# A minibinder against the helix and loop surface of CutA

The binder covered a patch formed mainly by two helices and their adjoining loops on CutA, the divalent-cation tolerance protein from Magnetococcales. Methionine, leucine and proline side chains lay there among glutamines and charged residues.

Target sequence: MAMILIWSTLPKEEMALQLGQQLVEEQLVACAHLLPAGRSVYRWQGALQQEVEWTLLLKTRESLYSQVERRLRELHPYEVPEIMATAVVQVWQGYLDWVQASAPEQSMENA

Starting sequence of the 63-residue minibinder: GLSEEVFFELVAQFLREYLRLAEAGGESEFSPKDQKLIAKYVIRRARAEYRRLEAQLQQQQQQ

This is the structural model for those sequences.
């Protein structure tokens, strides 16, 4: 079972912290790491935008991606939130063991 | 099932929690844009918790 990083971007620091804490408490992720504020540049409705945003980096097992995505979609304030995963191609076994213990596999949920 | 009053209590609870954390982080004034984002976030948290509690109650009633 592989480890993944899940990335999401939020408009307020406290939202990102609360969401990260909630995901850890629910054991959907082993770690929620909030990066310092950054600036996003993108086009929206035909206009160039610049926003201050916070990247939430989540570390978990691949099998939990769908549950993490569902929780983020449920809570995230944006209509089209950034939610994406990158594969961890190599990881020290001790850290992988810790991640898998901290975010154990869960039964498929109805919802 | 759960009453509407429970939902409104959850909204109030999550709003107070958010404002307390924001104040601790040094933020006490919010633009109209931020107010809308915070409200949407708080309501979504409350709705998610309401659904969770409702599902939990439904399981207990199936014993």

All structures and binding effects described here were computed, and none was measured.

The binder's first helix lay against target Glu14, Met15 and Gln18, and its connecting loop reached target Lys12. Its second helix crossed from target Pro11 and Lys12 to the target stretch from Glu74 to Tyr78. In each round, a script made replacements in the best design so far, called the parent.

## The Met15 patch and the backbone around His76

Round 1 combined Leu21Ile and Tyr41Asp. Binder Leu21, in the first helix, had rested on target Gln18. Binder Tyr41, in the second, had covered target Met15, Gln18 and Pro77 and hydrogen-bonded to Gln18. For predicted binding, the pair was very harmful. No reliable bound arrangement emerged. Putting a carboxylate against a largely nonpolar patch was a plausible cause, although neither replacement was tested alone.

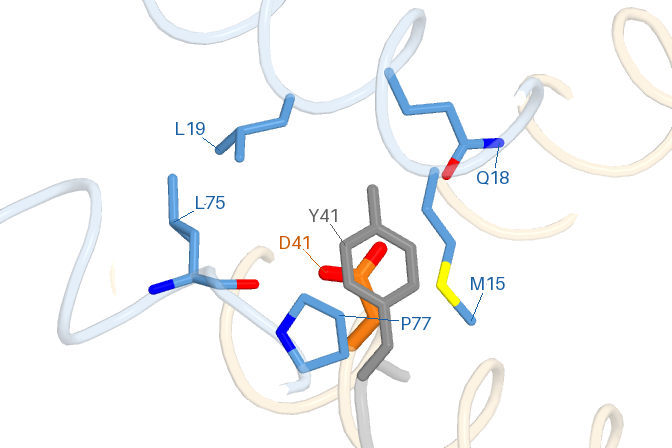
Tyr41Asp, with the old side chain in gray, the new one in orange, and target residues including Met15, Gln18 and Pro77 in blue. Only one of the repeated predictions is pictured each time, with dashes for its possible hydrogen bonds; the text follows the consensus of the predictions, so the two can differ.

Round 2 made Tyr18Arg and Tyr41Thr, replacing both the first-helix ring that lay on target Glu14 and Met15 and the ring over target Met15, Gln18 and Pro77. The variant was predicted to be a much weaker binder than its parent. It could not be placed on CutA with confidence, perhaps because Met15 had lost aromatic cover from both helices.

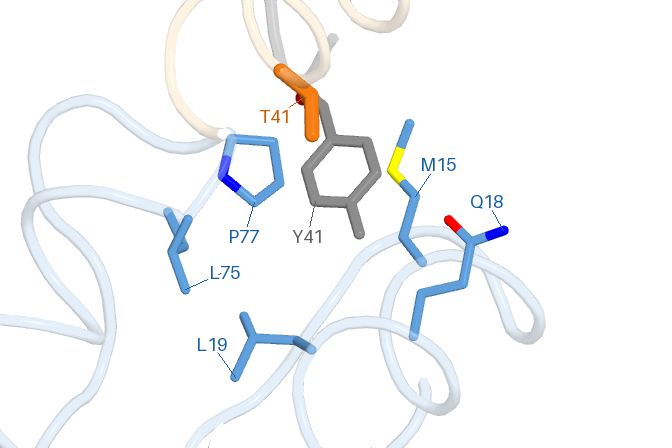
Tyr41Thr beside target Met15, Gln18 and Pro77.

Round 3 tried Arg44Asn in the second helix, where the arginine had touched target Leu75 and His76 and hydrogen-bonded to the His76 backbone. The computed verdict was a gain, and the variant became the parent. Binder Asn44 bonded to the backbones of both Leu75 and His76 while still touching Leu75. Its short amide, able to donate and accept hydrogen bonds, probably matched this exposed backbone with little flexibility to give up.

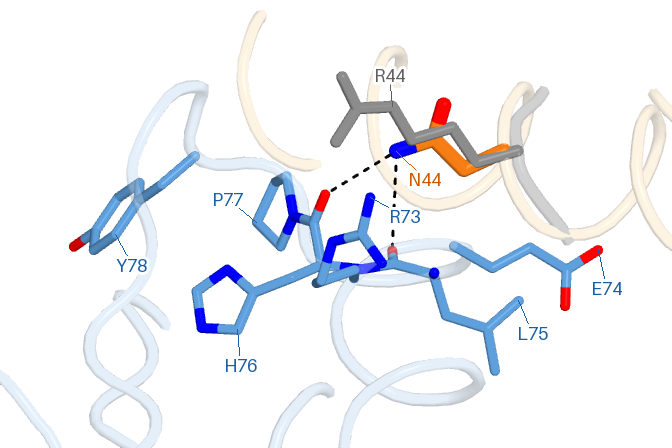
Arg44Asn beside target Leu75, His76 and their neighbors.

Round 4 paired Tyr18Met with Lys40Leu. The tyrosine had contacted target Glu14 and Met15, and the second-helix lysine had leaned on target Pro77. Against the parent, the pair was predicted to lose heavily. Both new side chains kept the same partners, and only the contact between binder Ala48 and target Glu74 disappeared, so the contacts did not explain so large a drop.

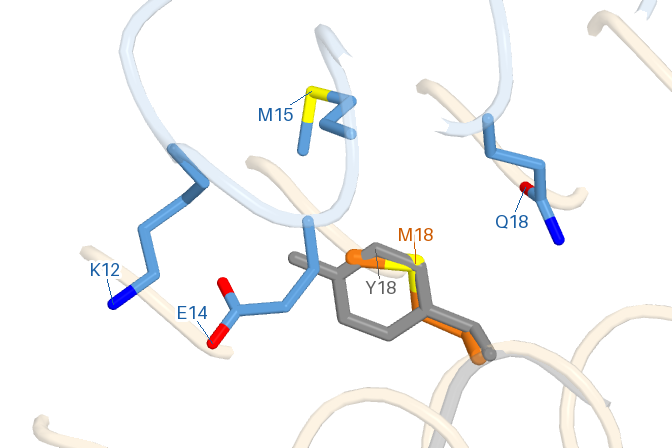
Tyr18Met near target Glu14 and Met15.

Round 5 introduced Tyr18His and Tyr41Met. Both tyrosines had touched target Met15, with the first also meeting Glu14 and the second bonding to Gln18. With these replacements, binding was expected to weaken. Binder His18 hydrogen-bonded to target Glu14 and Gln18, while binder Met41 lay against target Met15, Leu19 and Pro77. The new polar bonds, which compete with water, may not have repaid the loss of two broad rings.

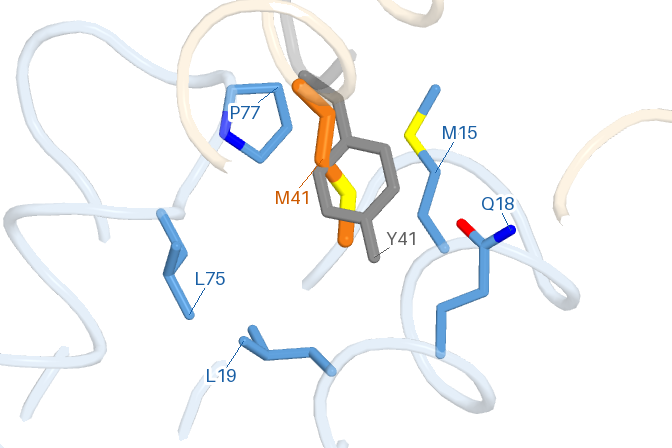
Tyr41Met among target Met15, Leu19 and Pro77.

Round 6 used Asn44Gln to lengthen the amide that had bonded to the backbone of target Leu75 and His76. The effect on modelled binding was severely harmful. Glutamine bonded to the backbone of target Glu74 and His76 instead and no longer rested on Leu75, while binder Ala48 lost Glu74. The functional group was unchanged, which suggested that the site was sensitive to reach.

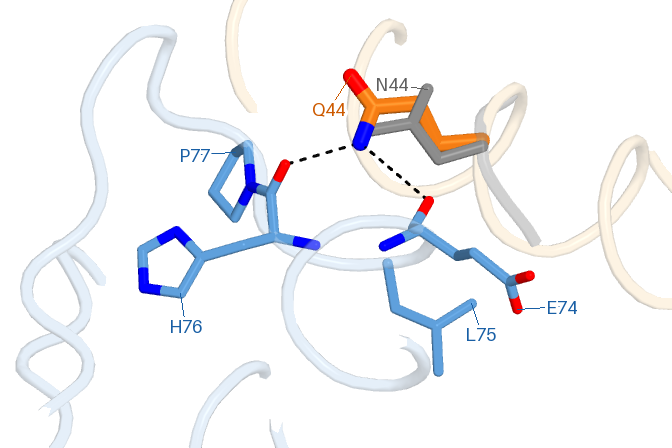
Asn44Gln alongside target Glu74, Leu75 and His76.

Round 7 joined Tyr41Phe to Ala48Lys. The tyrosine had covered target Met15 and bonded to Gln18, and the alanine, further along the second helix, had touched target Glu74. The variant was predicted to bind neither more strongly nor more weakly, and the parent was kept. Binder Phe41 gave up the hydrogen bond but contacted target Met15, Gln18 and Leu19. Binder Lys48 formed a salt bridge with target Glu26 while approaching the positive target Arg71, so attraction and repulsion may have cancelled.

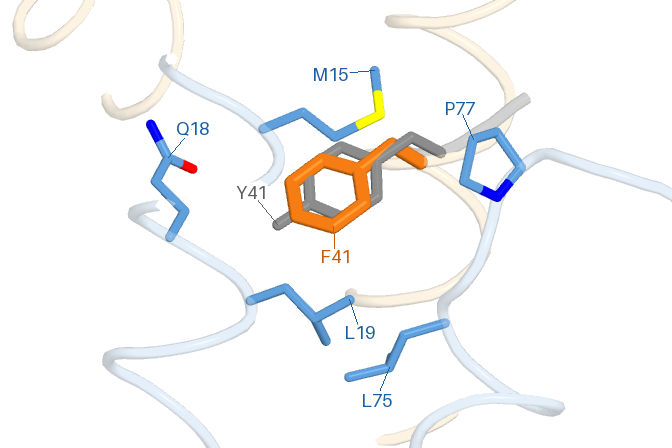
Tyr41Phe facing target Met15, Gln18 and Leu19.

Round 8 tested Tyr18Phe, removing the hydroxyl from the ring on target Glu14 and Met15. The predicted verdict was neutral, and tyrosine stayed. Phenylalanine kept both contacts, implying that the ring supplied most of what this position contributed.

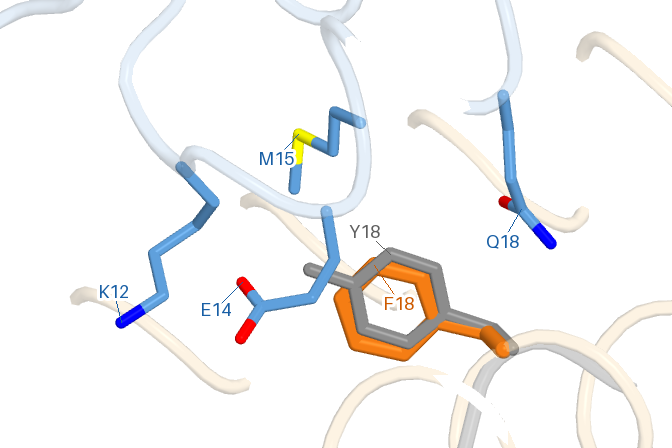
Tyr18Phe next to target Glu14 and Met15.

Round 9 altered the first helix with Tyr18Ile and Ala22Gly. The tyrosine had lain on target Glu14 and Met15, whereas the alanine had only grazed Glu14. The pair was predicted to lose to the parent by a wide margin, and no dependable complex was obtained. Branched isoleucine could not offer a flat face, and glycine tends to loosen helices, so either might have contributed.

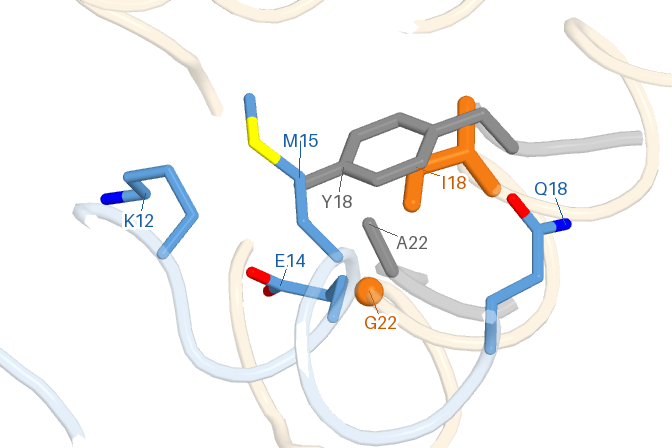
Tyr18Ile and Ala22Gly opposite target Glu14, Met15 and Gln18.

Round 10 brought Tyr41Trp and Asn44Lys, at the ring over target Met15 and Gln18 and the amide bonded to target Leu75 and His76. With both applied, the hold on CutA was expected to weaken sharply. Tryptophan kept the old contacts and added target Leu19 and Pro77, but lysine lacked the Leu75 backbone bond. Binder Asp34, Leu37 and Lys40 lost packing against target Lys12, Tyr78 and Pro77, respectively, suggesting that the larger side chains had shifted the helix.

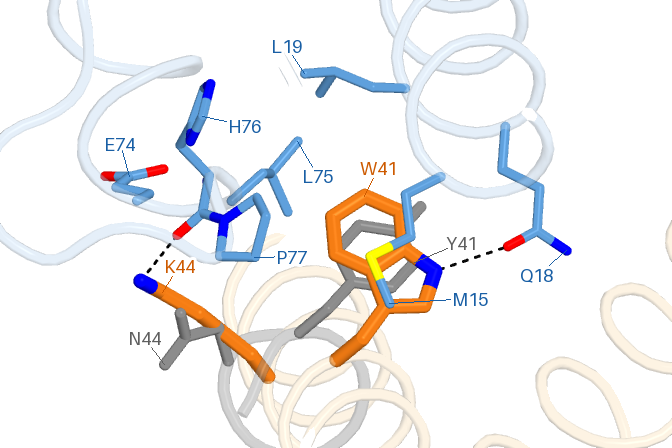
Tyr41Trp and Asn44Lys with target Met15, Gln18, Leu75 and His76.

## The charged rim and the Leu75 to Glu79 stretch

Round 11 combined Leu21Asp and Asn44Ser, replacing the leucine on target Gln18 and the asparagine on the target Leu75 and His76 backbone. For predicted binding, this was harmful. Binder Asp21 hydrogen-bonded to Gln18 but sat near the negative target Glu14, and serine touched Leu75 without either backbone bond. Charge repulsion and the missing bonds were both plausible costs.

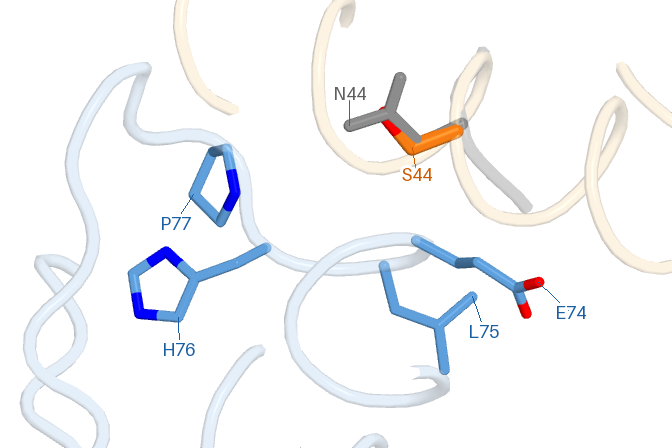
Asn44Ser near target Leu75 and His76.

Round 12 made Asp34Tyr and Asn44Ala in the second helix. The aspartate had formed a salt bridge with target Lys12, and the asparagine had bonded to target Leu75 and His76. The variant was modelled as a far weaker binder. Tyrosine lay against target Pro11 and Lys12 without pairing charges, and alanine merely touched Leu75. Nonpolar contact apparently could not make up for the polar interactions removed.

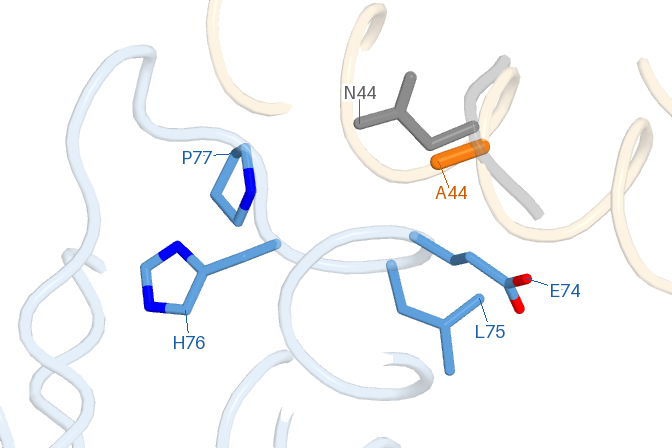
Asn44Ala beside target Leu75 and His76.

Round 13 tried Lys33Ala and Lys40Arg, at second-helix lysines that had paired with target Glu51 and rested on target Pro77, respectively. The computed verdict was neutral, and neither was carried forward. Alanine made no lasting contact, while arginine bonded to the Pro77 backbone and touched target Pro77 and Glu79. Either the salt bridge was worth little or the arginine compensated for it.

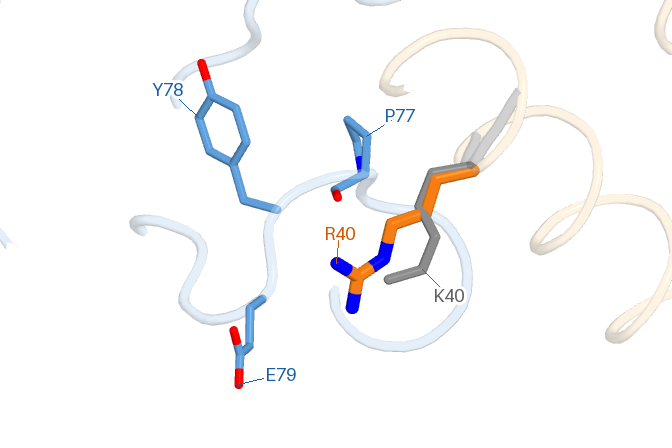
Lys40Arg along target Pro77, Tyr78 and Glu79.

Round 14 tested Asn44Asp, exchanging the amide on the target Leu75 and His76 backbone for a carboxylate of similar size. Against the parent, it was predicted to lose badly, and its placement on CutA was uncertain. A charged aspartate side chain cannot donate hydrogen bonds, so it probably faced backbone carbonyl oxygens that it could not satisfy.

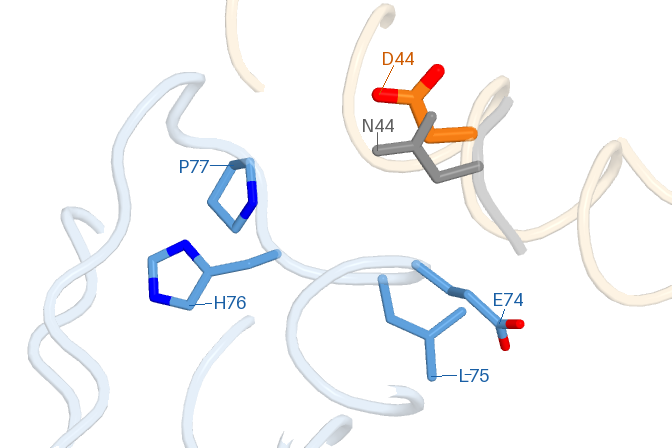
Asn44Asp with target Glu74, Leu75, His76 and Pro77.

Round 15 paired Leu37Val and Arg45Leu in the second helix. The leucine had contacted target Pro11 and Tyr78, and the arginine had touched and hydrogen-bonded to target Gln18. Binding was expected to persist about unchanged, so the parent remained. Valine kept only Pro11, and binder Leu45 settled on target Leu75. That nonpolar contact may have offset the losses, or the lost contacts may have mattered little.

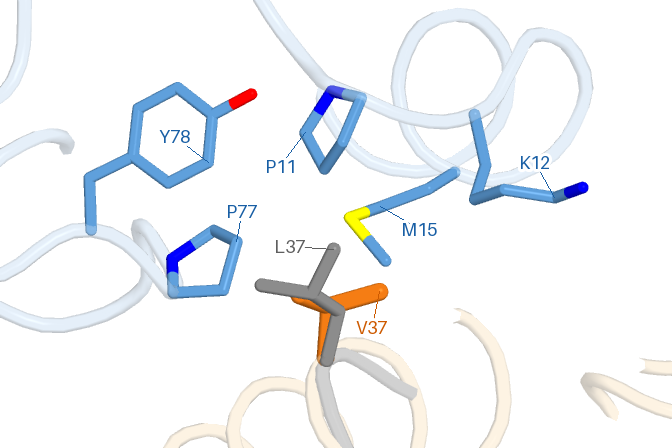
Leu37Val near target Pro11 and Tyr78.

Round 16 applied Asp34Ser to the binder residue that had packed and paired charges with target Lys12. For computed binding it was inconsequential, and aspartate was retained. Serine hydrogen-bonded to Lys12, suggesting that a neutral polar partner served this lysine about as well as a charged one.

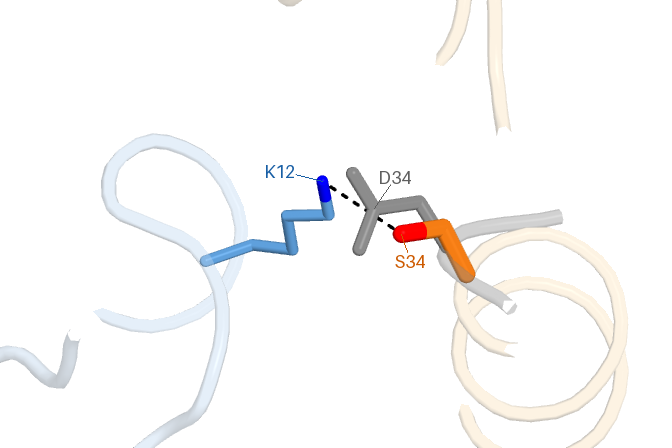
Asp34Ser facing target Lys12.

## The Gln18 helix and the Lys12 loop

Round 17 combined Leu21Gly and Tyr41Phe. Both old side chains had pressed on target Gln18, with the tyrosine also bonding to it and covering target Met15. The variant was predicted to be the stronger binder and became the parent. Binder Phe41 contacted target Met15, Gln18 and Leu19, while binder Gly21 only brushed the surface. Target Gln18 gained a bond to the backbone of binder Glu17 and contact with binder Tyr18, and binder Arg45 bonded to target Gln22. Removing the leucine may have let the first helix settle closer. Tyr41Phe had also appeared in the tie of round 7, but with a different partner, so the credit could not be divided.

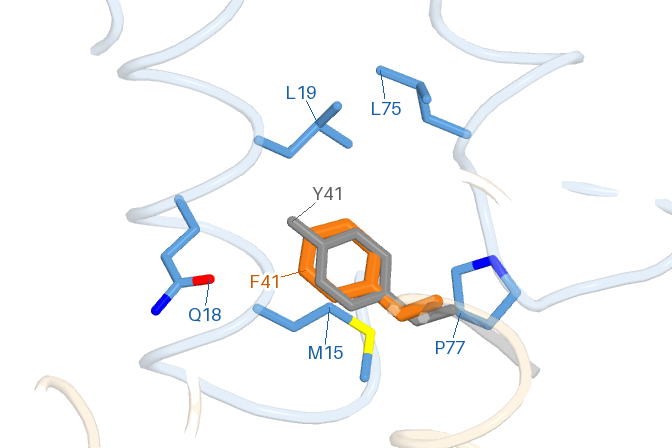
Tyr41Phe against target Met15, Gln18 and Leu19.

Round 18 introduced Ala22Ser and Arg45Leu. In this parent, the alanine had rested on target Glu14, and the arginine had bonded to target Gln18 and Gln22 while touching Leu75. The predicted verdict was a large loss, with no trustworthy bound structure. Arg45Leu had been tolerated alongside Leu37Val in round 15, so the serine may have disturbed a close fit, or the arginine may have mattered more in the new parent.

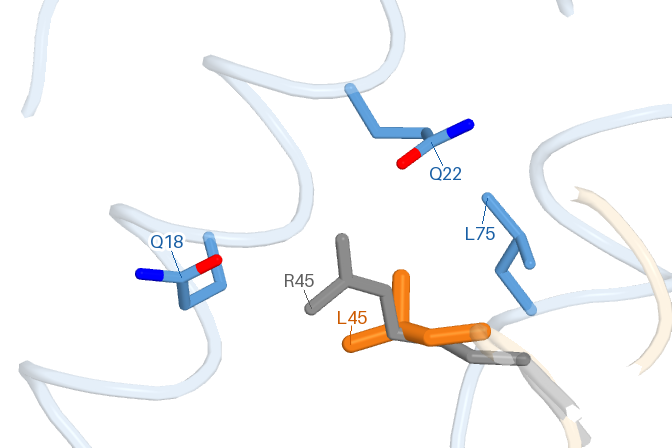
Arg45Leu beside target Gln18, Gln22 and Leu75.

Round 19 made Phe30Tyr in the binder's loop and Gln59Ala near the end of its second helix. Neither old residue had kept up contact with CutA. Against the parent, the pair was predicted to win, and both replacements were kept. Binder Tyr30 lay against target Lys12, while binder Ala59 made no stable contact. Binder Glu27 traded its salt bridge with Lys12 for packing there and a bond to the target Glu14 backbone. A better-seated loop was a likely reason, although alanine could also have steadied the helix.

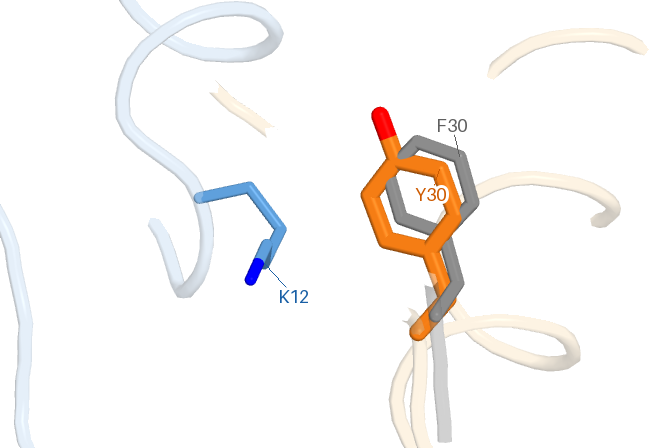
Phe30Tyr next to target Lys12.

## The interface as a whole

The best design came from round 19 and carried Leu21Gly, Phe30Tyr, Tyr41Phe, Arg44Asn and Gln59Ala. It was predicted to bind far better than the starting design, and its interface was modelled with confidence.

Final sequence: GLSEEVFFELVAQFLREYLRGAEAGGESEYSPKDQKLIAKFVINRARAEYRRLEAQLQAQQQQ

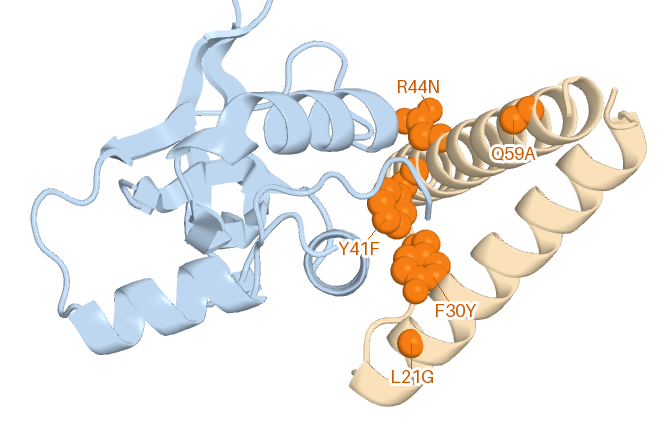
The whole final complex, with the target in pale blue, the binder in pale orange, and side chains that differ from the start as orange spheres.

The predictions most clearly favored asparagine at binder position 44, where a short, neutral amide bonded to the backbone of target Leu75 and His76. Arginine, glutamine and aspartate each did worse in direct comparisons. Around target Met15 and Gln18, the predictions favored tyrosine or phenylalanine at binder positions 18 and 41. Every other residue tried there belonged to a losing pair, which left its individual cost uncertain.

The favored design also had small residues at binder positions 21 and 22, facing target Glu14 and Gln18, and a loop tyrosine at position 30 against target Lys12, all on evidence from paired replacements. The rim appeared more forgiving. Binder position 34 accepted aspartate or serine, and positions 33, 37, 40 and 48 each changed within a pair that tied. Binder Arg45, bonded to target Gln18 and Gln22, looked safer to keep in the final arrangement. Overall, the predictions argued against changing the length or charge of the amide at binder position 44, giving up the six-membered rings over target Met15, or placing carboxylates near target Glu14 and the nonpolar patch beside it.